The target was acylphosphatase from Sorangium cellulosum.

Target sequence: MGLKQVQLFVRGRVQGVFFRASTQREAKRLGLTGWVKNRSDGSVEVLAEGEEDELKELIAWANRGPSAARVERVDVRWRGFSGDFFDFRITD

Starting antibody Fv, with each chain numbered sequentially: VH: QVQLVQSGAEVKKPGASVKVSCKASGYDFIKGILHWVRQAPGQGLEWMGYINVNFRVQKYAQNFQDRVTMTRDTSISTAYMELSRLRSDDTAVYYCARGSPDEPNPSGLLYWGQGTTVTVSS VL: DIVMSQSPSSLSASVGDRVTITCKSSQSILYEGFDEYFLAWYQQKPGKSPKLLIYWADSLESGVPDRFSGSGSGTDFTLTISSLQPEDFATYYCQQYANGNTFGQGTKLEIK

The predicted pose of the binder on its target:
């Protein structure tokens, strides 16, 4: 296992339901860096990096989401670790 | 206020090594990426690499890959750049630098150390 | 590595002039997913550390005068000084940070 980056596109009823705030909390708990933002197409986009096992936990959480969300699909793109981020931030 | 304070000037012979320190204050050092940039006399800026302090992961410029080592000591909030097998064209001012601590995404190098002059001469 | 080419290498101008400096990357520096060009502009005076002016190609750093602006997309970027002031005589560098980091060669701006 090693350091990786993942890009997620979370689809469904996922905006206006505290998804971004919940993602930031979960990512920080897992020691991950990167960002989360709302997209104009209604999806939530996440870029996260850190240890691969913790990234898999974030993906599993994102498939559930916060209680008010209805997650229909999470599109996952694995990428190499960049090292370009030092915290996890909500971005608009 | 973010400050980066570097070690003093060095004079070295060809073939030696130099280790420059950069002491950081005014932000959480663990949540930092420190870059090293050099400038030979009368020349432009040359990026050497960075260290992601939290993950202890380095990225080096291709032409320094075999000679540069970037480390840190979190107990004293200090980053280090060591350049080995020095040659006369390594004579330069060496800077440490970082982006804004309020922007974890890459956003340019806002804070710079004062520079450390390294002179390599026979 | 991405190569950054600045032009001109030097120029002379008068106080009040509009000055443009260009920077071209060898490949796109758009950071996908972020939708920003990871390009910065710096000002450096002799004996001093560089000063950040512009980041993300067109975002003005806090405390930098609004006579400075950045523009461009793809591989072609421009720094503009709308009305040159005496304190603007310096060397200017672009930098990409989308894939590794690369500085341009610099542009020396001198007063006539």
């Amino acid at each position: 296992m090693g350091l990786k980056q993942v890009q997620l596109f979370v689809r469904g009823r996922v905006q206006g339901v505290f998804f971004r705030a919940s993602t930031q909390r979960e990512a920080k708990r897992l020691g991950l860096t990167g960002w989360v933002k709302n997209r104009s197409d209604g999806s939530v986009e996440v870029l996260a990096e850190g240890e691969e096992d913790e990234l898999k936990e974030l993906i599993a959480w994102a498939n559930r989401g916060p209680s008010a969300a209805r997650v229909e699909r999470v599109d996952v793109r694995w990428r190499g670790f960049s090292g370009d981020f030092f915290d996890f931030r909500i971005t608009d | 206020q973010v400050q980066l304070v570097q070690s003093g000037a060095e004079v070295k012979k060809p073939g030696a090594s130099v280790k420059v320190s950069c002491k950081a204050s005014g932000y959480d050092f663990i949540k930092g990426i420190l870059h090293w940039v050099r400038q030979a006399p009368g020349q432009g800026l040359e990026w050497m690499g960075y260290i992601n302090v939290n993950f202890r992961v380095q990225k080096y410029a291709q032409n320094f890959q075999d000679r540069v080592t970037m480390t840190r000591d979190t107990s004293i909030s200090t980053a280090y750049m060591e350049l080995s097998r020095l040659r006369s064209d390594d004579t330069a001012v060496y800077y440490c630098a970082r982006g804004s601590p309020d922007e974890p995404n890459p956003s340019g190098l806002l804070y710079w150390g004062q520079g450390t002059t390294v002179t390599v001469s026979s | 590595d991405i190569v950054m080419s600045q032009s001109p290498s030097s120029l002379s101008a008068s106080v009040g002039d509009r000055v443009t400096i260009t920077c071209k990357s060898s490949q796109s520096i758009l950071y996908e997913g972020f939708d920003e060009y990871f390009l910065a502009w710096y000002q450096q005076k002799p004996g001093k550390s560089p000063k950040l002016l512009i980041y993300w190609a067109d975002s003005l750093e806090s405390g930098v005068p609004d006579r400075f602006s950045g523009s461009g997309s793809g591989t072609d970027f421009t720094l503009t000084i709308s009305s040159l002031q005496p304190e603007d005589f310096a060397t200017y560098y672009c930098q990409q940070y989308a894939n590794g980091n690369t500085f341009g060669q610099g542009t020396k701006l001198e007063i006539k």

All structures and changes in binding were computed, and none was measured in the laboratory.

The first variant combined heavy N52D/F55V with light Y31L. Heavy N52 had hydrogen-bonded to the backbone of target G83 and F85, heavy F55 had lain against target L3, T33, G50 and F81, and light Y31 against target F85. With these mutations in place, predicted binding was weaker than for the starting design, which remained the template. No reliable pose emerged, and no single mutation could be blamed.

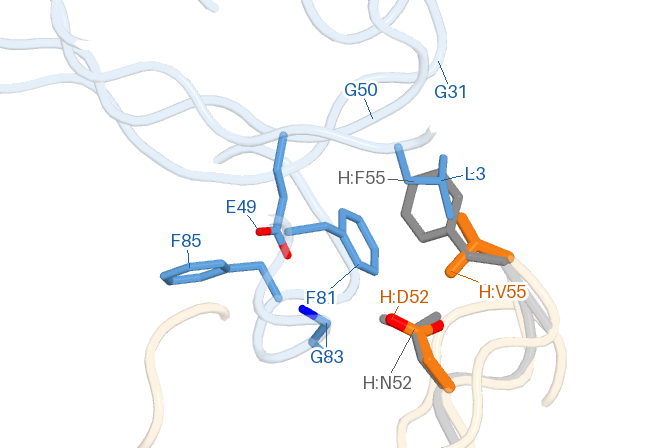
Heavy N52D/F55V is overlaid on the template's pose near target L3, F81, G83 and F85, with old side chains gray, new ones orange and target residues blue. These views use one predicted model apiece and draw its polar contacts as dashes; only those that persist from model to model count as bonds in the text.

Heavy K31Q replaced a lysine that touched target F86 and formed a salt bridge with D87, although it lay near the target's like-charged K28. Put simply, the mutation was predicted to make the binder stick less tightly. The pose was uncertain, but the lost attraction may have outweighed any relief from repulsion.

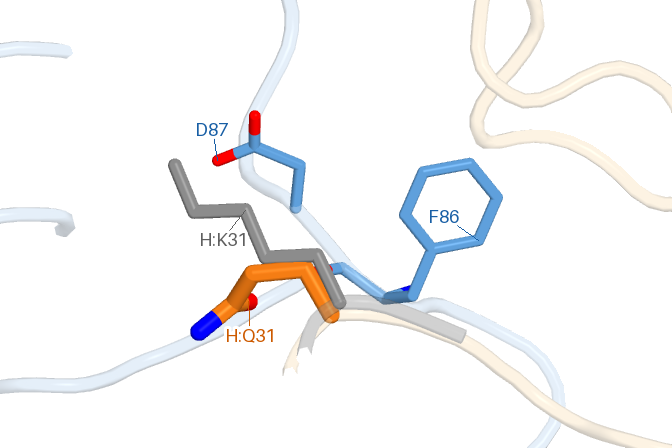
Heavy K31Q is overlaid on the template's pose beside target F86 and D87.

Heavy R56N altered a residue with no consistent target contact. The resulting binder was expected to bind more avidly and became the template. The asparagine made no lasting contact either, and heavy P106 lost its packing against target D84, so the contacts did not explain the gain.

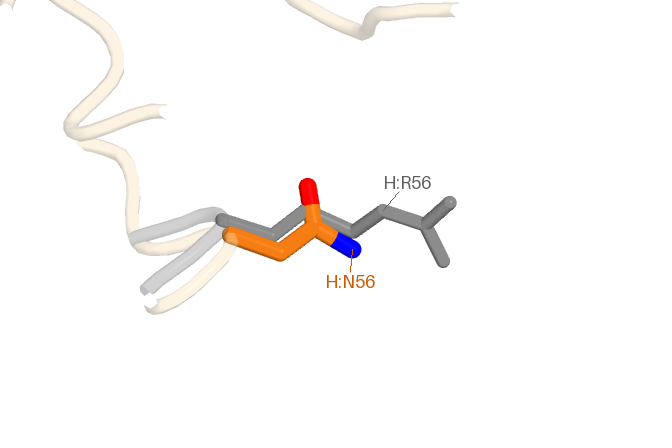
Heavy R56N is shown with no target residue close enough to draw.

Heavy P101L replaced a CDR-H3 proline that only grazed target F86. Carrying it, the binder was predicted to bind far worse than the template. It could not be placed reliably, perhaps because the rigid proline had held the loop in shape.

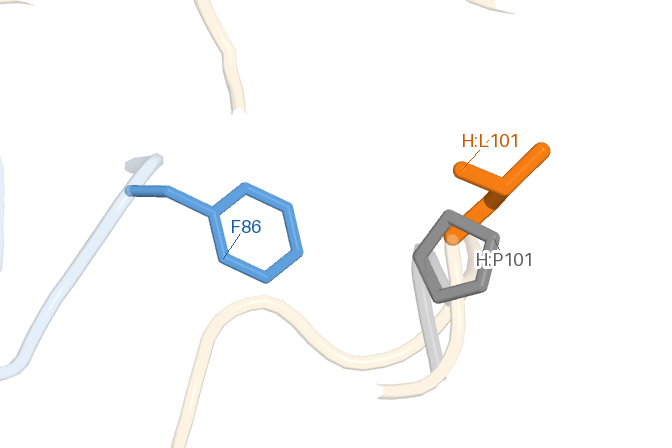
Heavy P101L is shown beside target F86.

In heavy G32E/P104M/N105L, the glycine had brushed target F86, the proline had rested on target F86, D87 and R89, and the asparagine on target F85. Computed scoring placed this variant far below the template. No dependable pose was found. Crowding near the target's phenylalanines or a reshaped CDR-H3 could have been responsible.

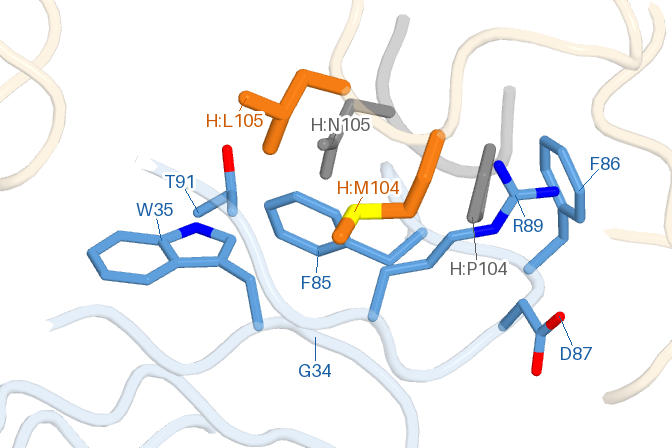
Heavy P104M/N105L is shown with target F85, F86, D87 and R89.

Heavy E103K reversed the charge of a residue salt-bridged to target R89. With it in place, modelled binding was about the same, and the template was kept. The lysine only skimmed target F86, heavy K31 lost its bridge to target D87, and heavy P104 left target F86 and D87. In possible compensation, light D35 gained a salt bridge to target K37, and light G33 a backbone hydrogen bond to target T91.

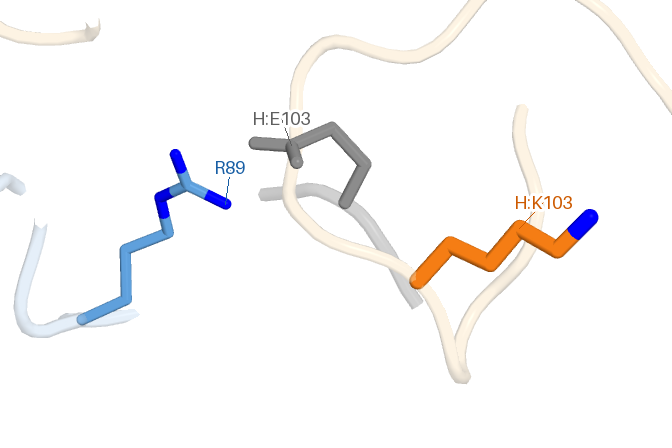
Heavy E103K is shown beside target R89.

Heavy N54K lengthened a CDR-H2 residue that scarcely reached target G31. The mutation was predicted to make the binder stick far more tightly, and it joined the template. The lysine packed against target G31 and T33, suggesting that its longer side chain spanned a gap the asparagine had left open.

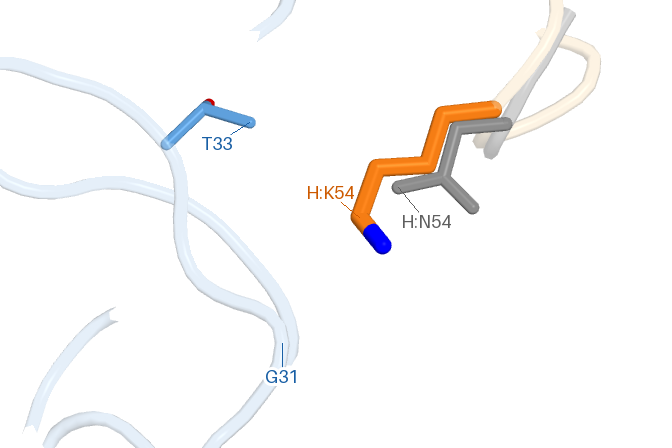
Heavy N54K is shown with target G31 and T33.

Heavy S100D changed a CDR-H3 serine in marginal contact with target F86. This binder was expected to bind about as avidly as the template, which was retained. The aspartate was equally peripheral, which probably explained why its charge mattered little.

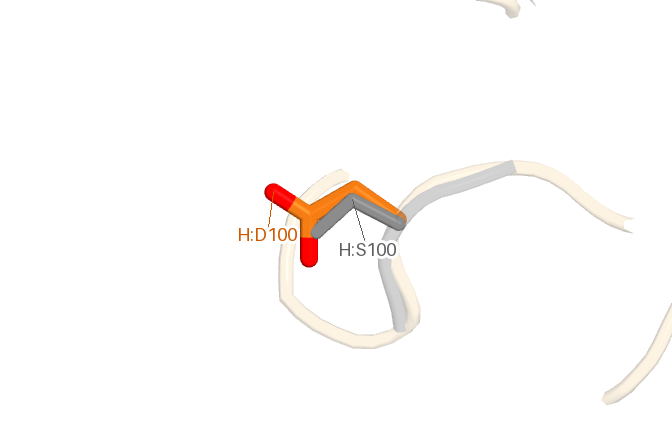
Heavy S100D is shown with no target residue within drawing range.

In heavy I33D/K54L/K59V, the isoleucine had packed against target D84, F85 and F86. Heavy K54 had contacted target G31 and T33, and heavy K59 had hydrogen-bonded to the backbone of target S82. Carrying these mutations, the binder was predicted to bind far worse than the template. Its pose was unresolved. An aspartate facing an acidic and aromatic patch was a plausible cause, although the mutations were not separated.

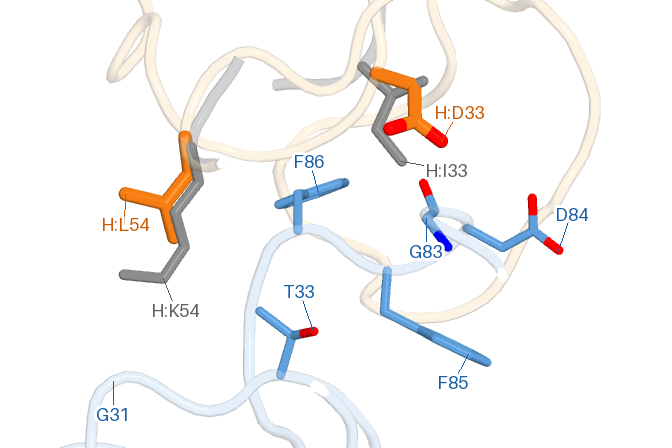
Heavy I33D/K54L is overlaid on the template's pose near target G31, T33, D84, F85 and F86.

Heavy K31Q was tried again on the updated template, where the lysine still lay near target K28, touched F86 and paired with D87. Computed scoring placed it below the template. The glutamine barely reached target F86 and D87, although light Y31 gained packing against target F85. Lysine's reach may have mattered along with its charge, since heavy E103K had lost the same salt bridge without a net penalty.

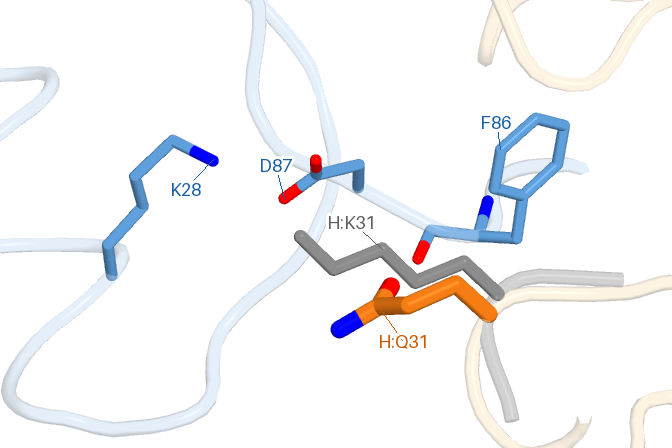
Heavy K31Q is shown with target K28, F86 and D87.

Heavy Y50H replaced a tyrosine that rested on target G83 and hydrogen-bonded to target D84 and the S82 backbone. With histidine in place, predicted binding was about the same, and the template stood. The smaller ring only brushed those residues, heavy N52 gained packing against target G83, and light F34 lost it against target W35. The tyrosine's hydrogen bonds were apparently dispensable.

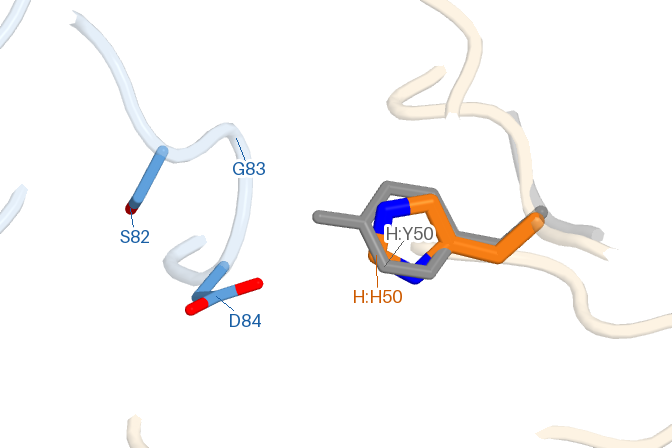
Heavy Y50H is shown with target S82, G83 and D84.

Heavy I33Y put an aromatic ring at the CDR-H1 position that lay against target D84, F85 and F86. Put simply, it made the modelled binder stick far less tightly. No trustworthy pose remained. The site probably suited a compact hydrophobic side chain, which would also fit the earlier result with aspartate.

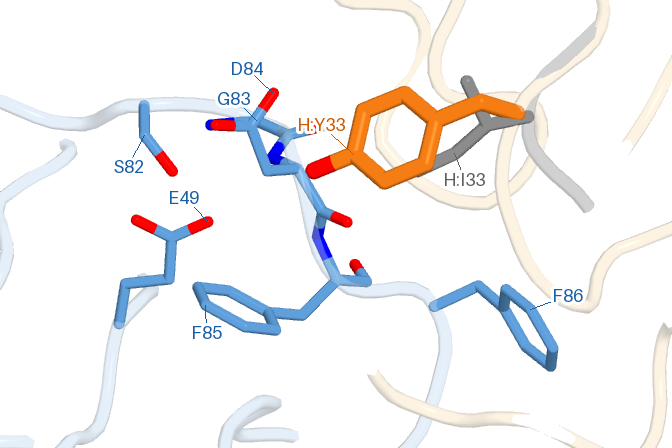
Heavy I33Y is overlaid on the template's pose near target D84, F85 and F86.

Heavy N52A/P104Y/P106K replaced the asparagine bonded to the backbone of target G83 and F85, a proline against target F86, D87 and R89, and another against target F85. This binder was expected to bind far less avidly than the template. Its contacts could not be assigned, but lost hydrogen bonds and a looser CDR-H3 were both possible causes.

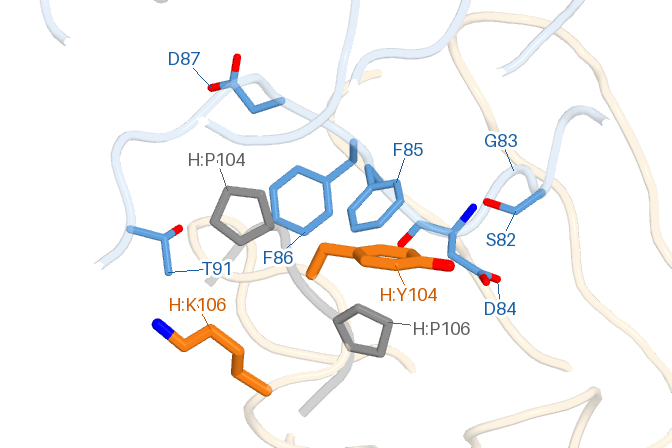
Heavy P104Y/P106K is overlaid on the template's pose near target D84, F85, F86 and D87.

Heavy F55Q was combined with light G33W/F34N. Heavy F55 had sat among target L3, T33, G50 and F81, light G33 had made a backbone hydrogen bond to target K37, and light F34 had touched target W35 and T91. Carrying these mutations, the binder was predicted to bind far worse than the template. It found no settled pose, possibly through lost aromatic packing or the bulk of the tryptophan.

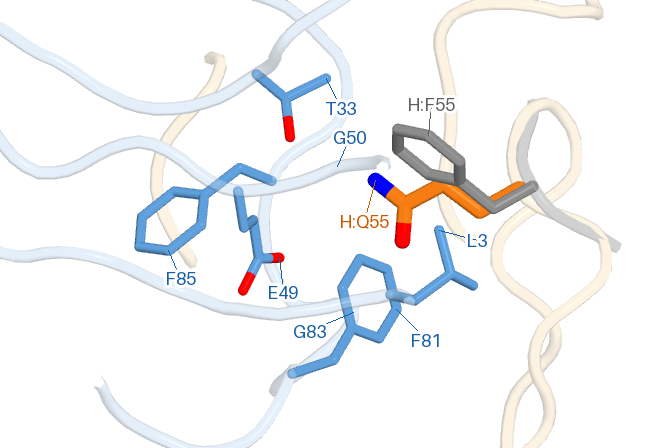
Heavy F55Q is overlaid on the template's pose among target L3, T33, G50 and F81.

Heavy R98W changed an arginine at the base of CDR-H3 that hardly met target F86. Computed scoring placed it far below the template. The pose was uncertain, and so slight a contact did not explain the loss. The arginine may instead have supported the loop.

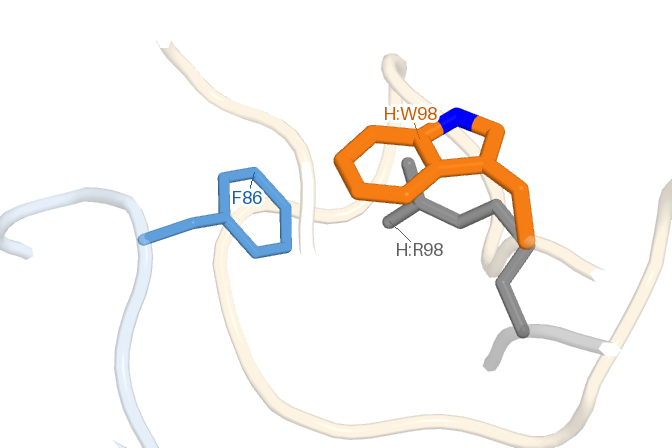
Heavy R98W is shown beside target F86.

Heavy F55Q/P104M/P106I replaced the ring against target L3, T33, G50 and F81, together with the prolines that covered target F85, F86, D87 and R89. With these mutations in place, predicted binding was far weaker than for the template. No reliable complex was obtained, and lost ring packing could not be distinguished from a change in loop shape.

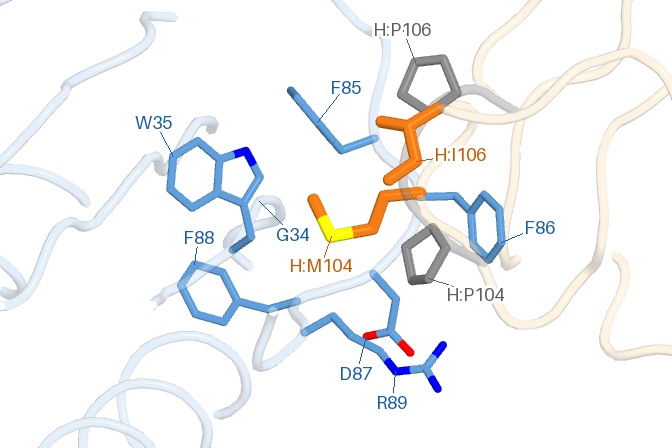
Heavy P104M/P106I is overlaid on the template's pose near target F85, F86, D87 and R89.

Light G33S added a small side chain to a CDR-L1 residue whose backbone hydrogen-bonded to target K37. The mutation was predicted to make the binder stick more tightly, and it entered the template. Serine kept that bond, packed against target W35 and hydrogen-bonded to target E45, while light F34 gained contact with target K37. The hydroxyl probably reached the carboxylate without disturbing the loop.

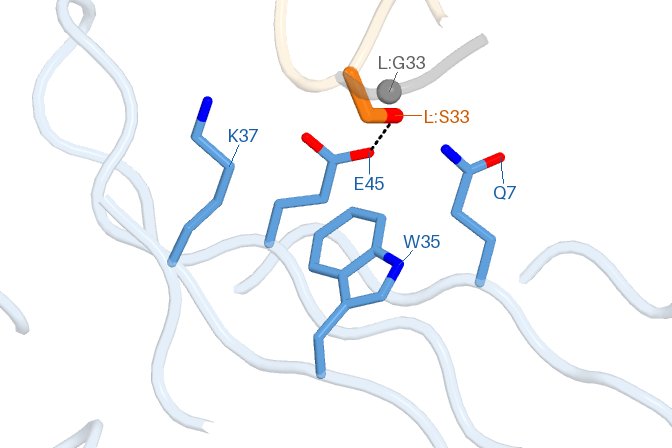
Light G33S is shown with target Q7, W35, K37 and E45.

In heavy F55Y/E103K/N105I, the phenylalanine had contacted target L3, T33, G50 and F81, the glutamate had packed and paired with target R89, and the asparagine had hydrogen-bonded to target T91. This binder was expected to bind more avidly and became the template. Tyrosine kept the ring's packing and added hydrogen bonds to target T33 and the backbone of target T33 and E49. The lysine only grazed target R89, and the isoleucine target W35 and F85.

Elsewhere, heavy K54 traded packing against target G31 for a hydrogen bond to its backbone, heavy P101 gained a backbone hydrogen bond to target R89, and heavy P104 reached target T91. Heavy K31 and P104 lost their packing against target F86. The tyrosine hydroxyl offered a plausible explanation for the gain, but no variant isolated it.

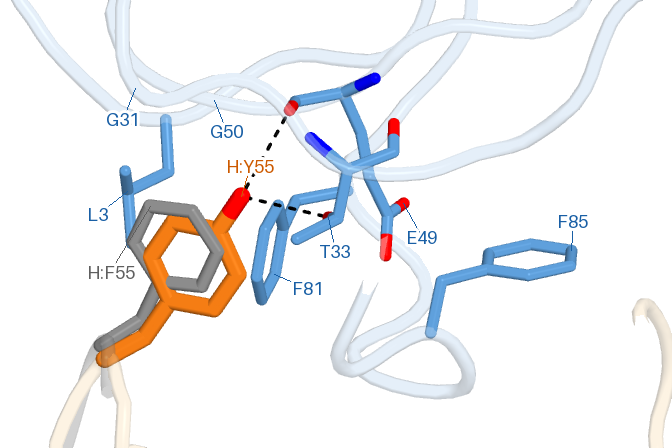
Heavy F55Y is shown among target L3, T33, E49, G50 and F81.

This variant was the best overall. It carried heavy N54K/F55Y/R56N/E103K/N105I and light G33S, and was predicted to bind far better than the starting design.

Final sequence: VH: QVQLVQSGAEVKKPGASVKVSCKASGYDFIKGILHWVRQAPGQGLEWMGYINVKYNVQKYAQNFQDRVTMTRDTSISTAYMELSRLRSDDTAVYYCARGSPDKPIPSGLLYWGQGTTVTVSS VL: DIVMSQSPSSLSASVGDRVTITCKSSQSILYESFDEYFLAWYQQKPGKSPKLLIYWADSLESGVPDRFSGSGSGTDFTLTISSLQPEDFATYYCQQYANGNTFGQGTKLEIK

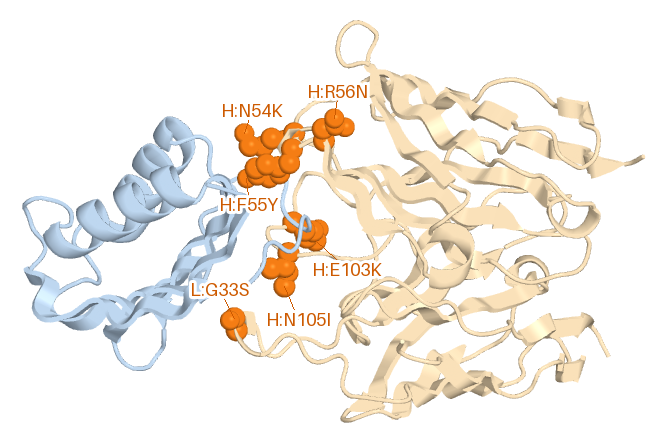
The whole final complex is shown with the target pale blue, the binder pale orange and side chains that differ from the start as orange spheres.

The predictions favored a compact hydrophobic residue at heavy 33 against target D84, F85 and F86, and lysines at heavy 31 and 54 reaching target D87 and the G31 to T33 loop, respectively. They also favored a small hydroxyl side chain at light 33 beside target W35 and E45 and, for unclear reasons, asparagine over arginine at heavy 56. Evidence from combined mutations, which was less direct, supported an aromatic ring at heavy 55 against target L3 and F81, asparagine at heavy 52 bonding to the target backbone, prolines at heavy 104 and 106, and an aromatic residue at light 34. Heavy 50, 100 and 103 tolerated the substitutions tried. The predictions argued against bulk, and probably negative charge, at heavy 33, and against large hydrophobic replacements for heavy R98 and P101, even though both residues had only grazed the target when mutated.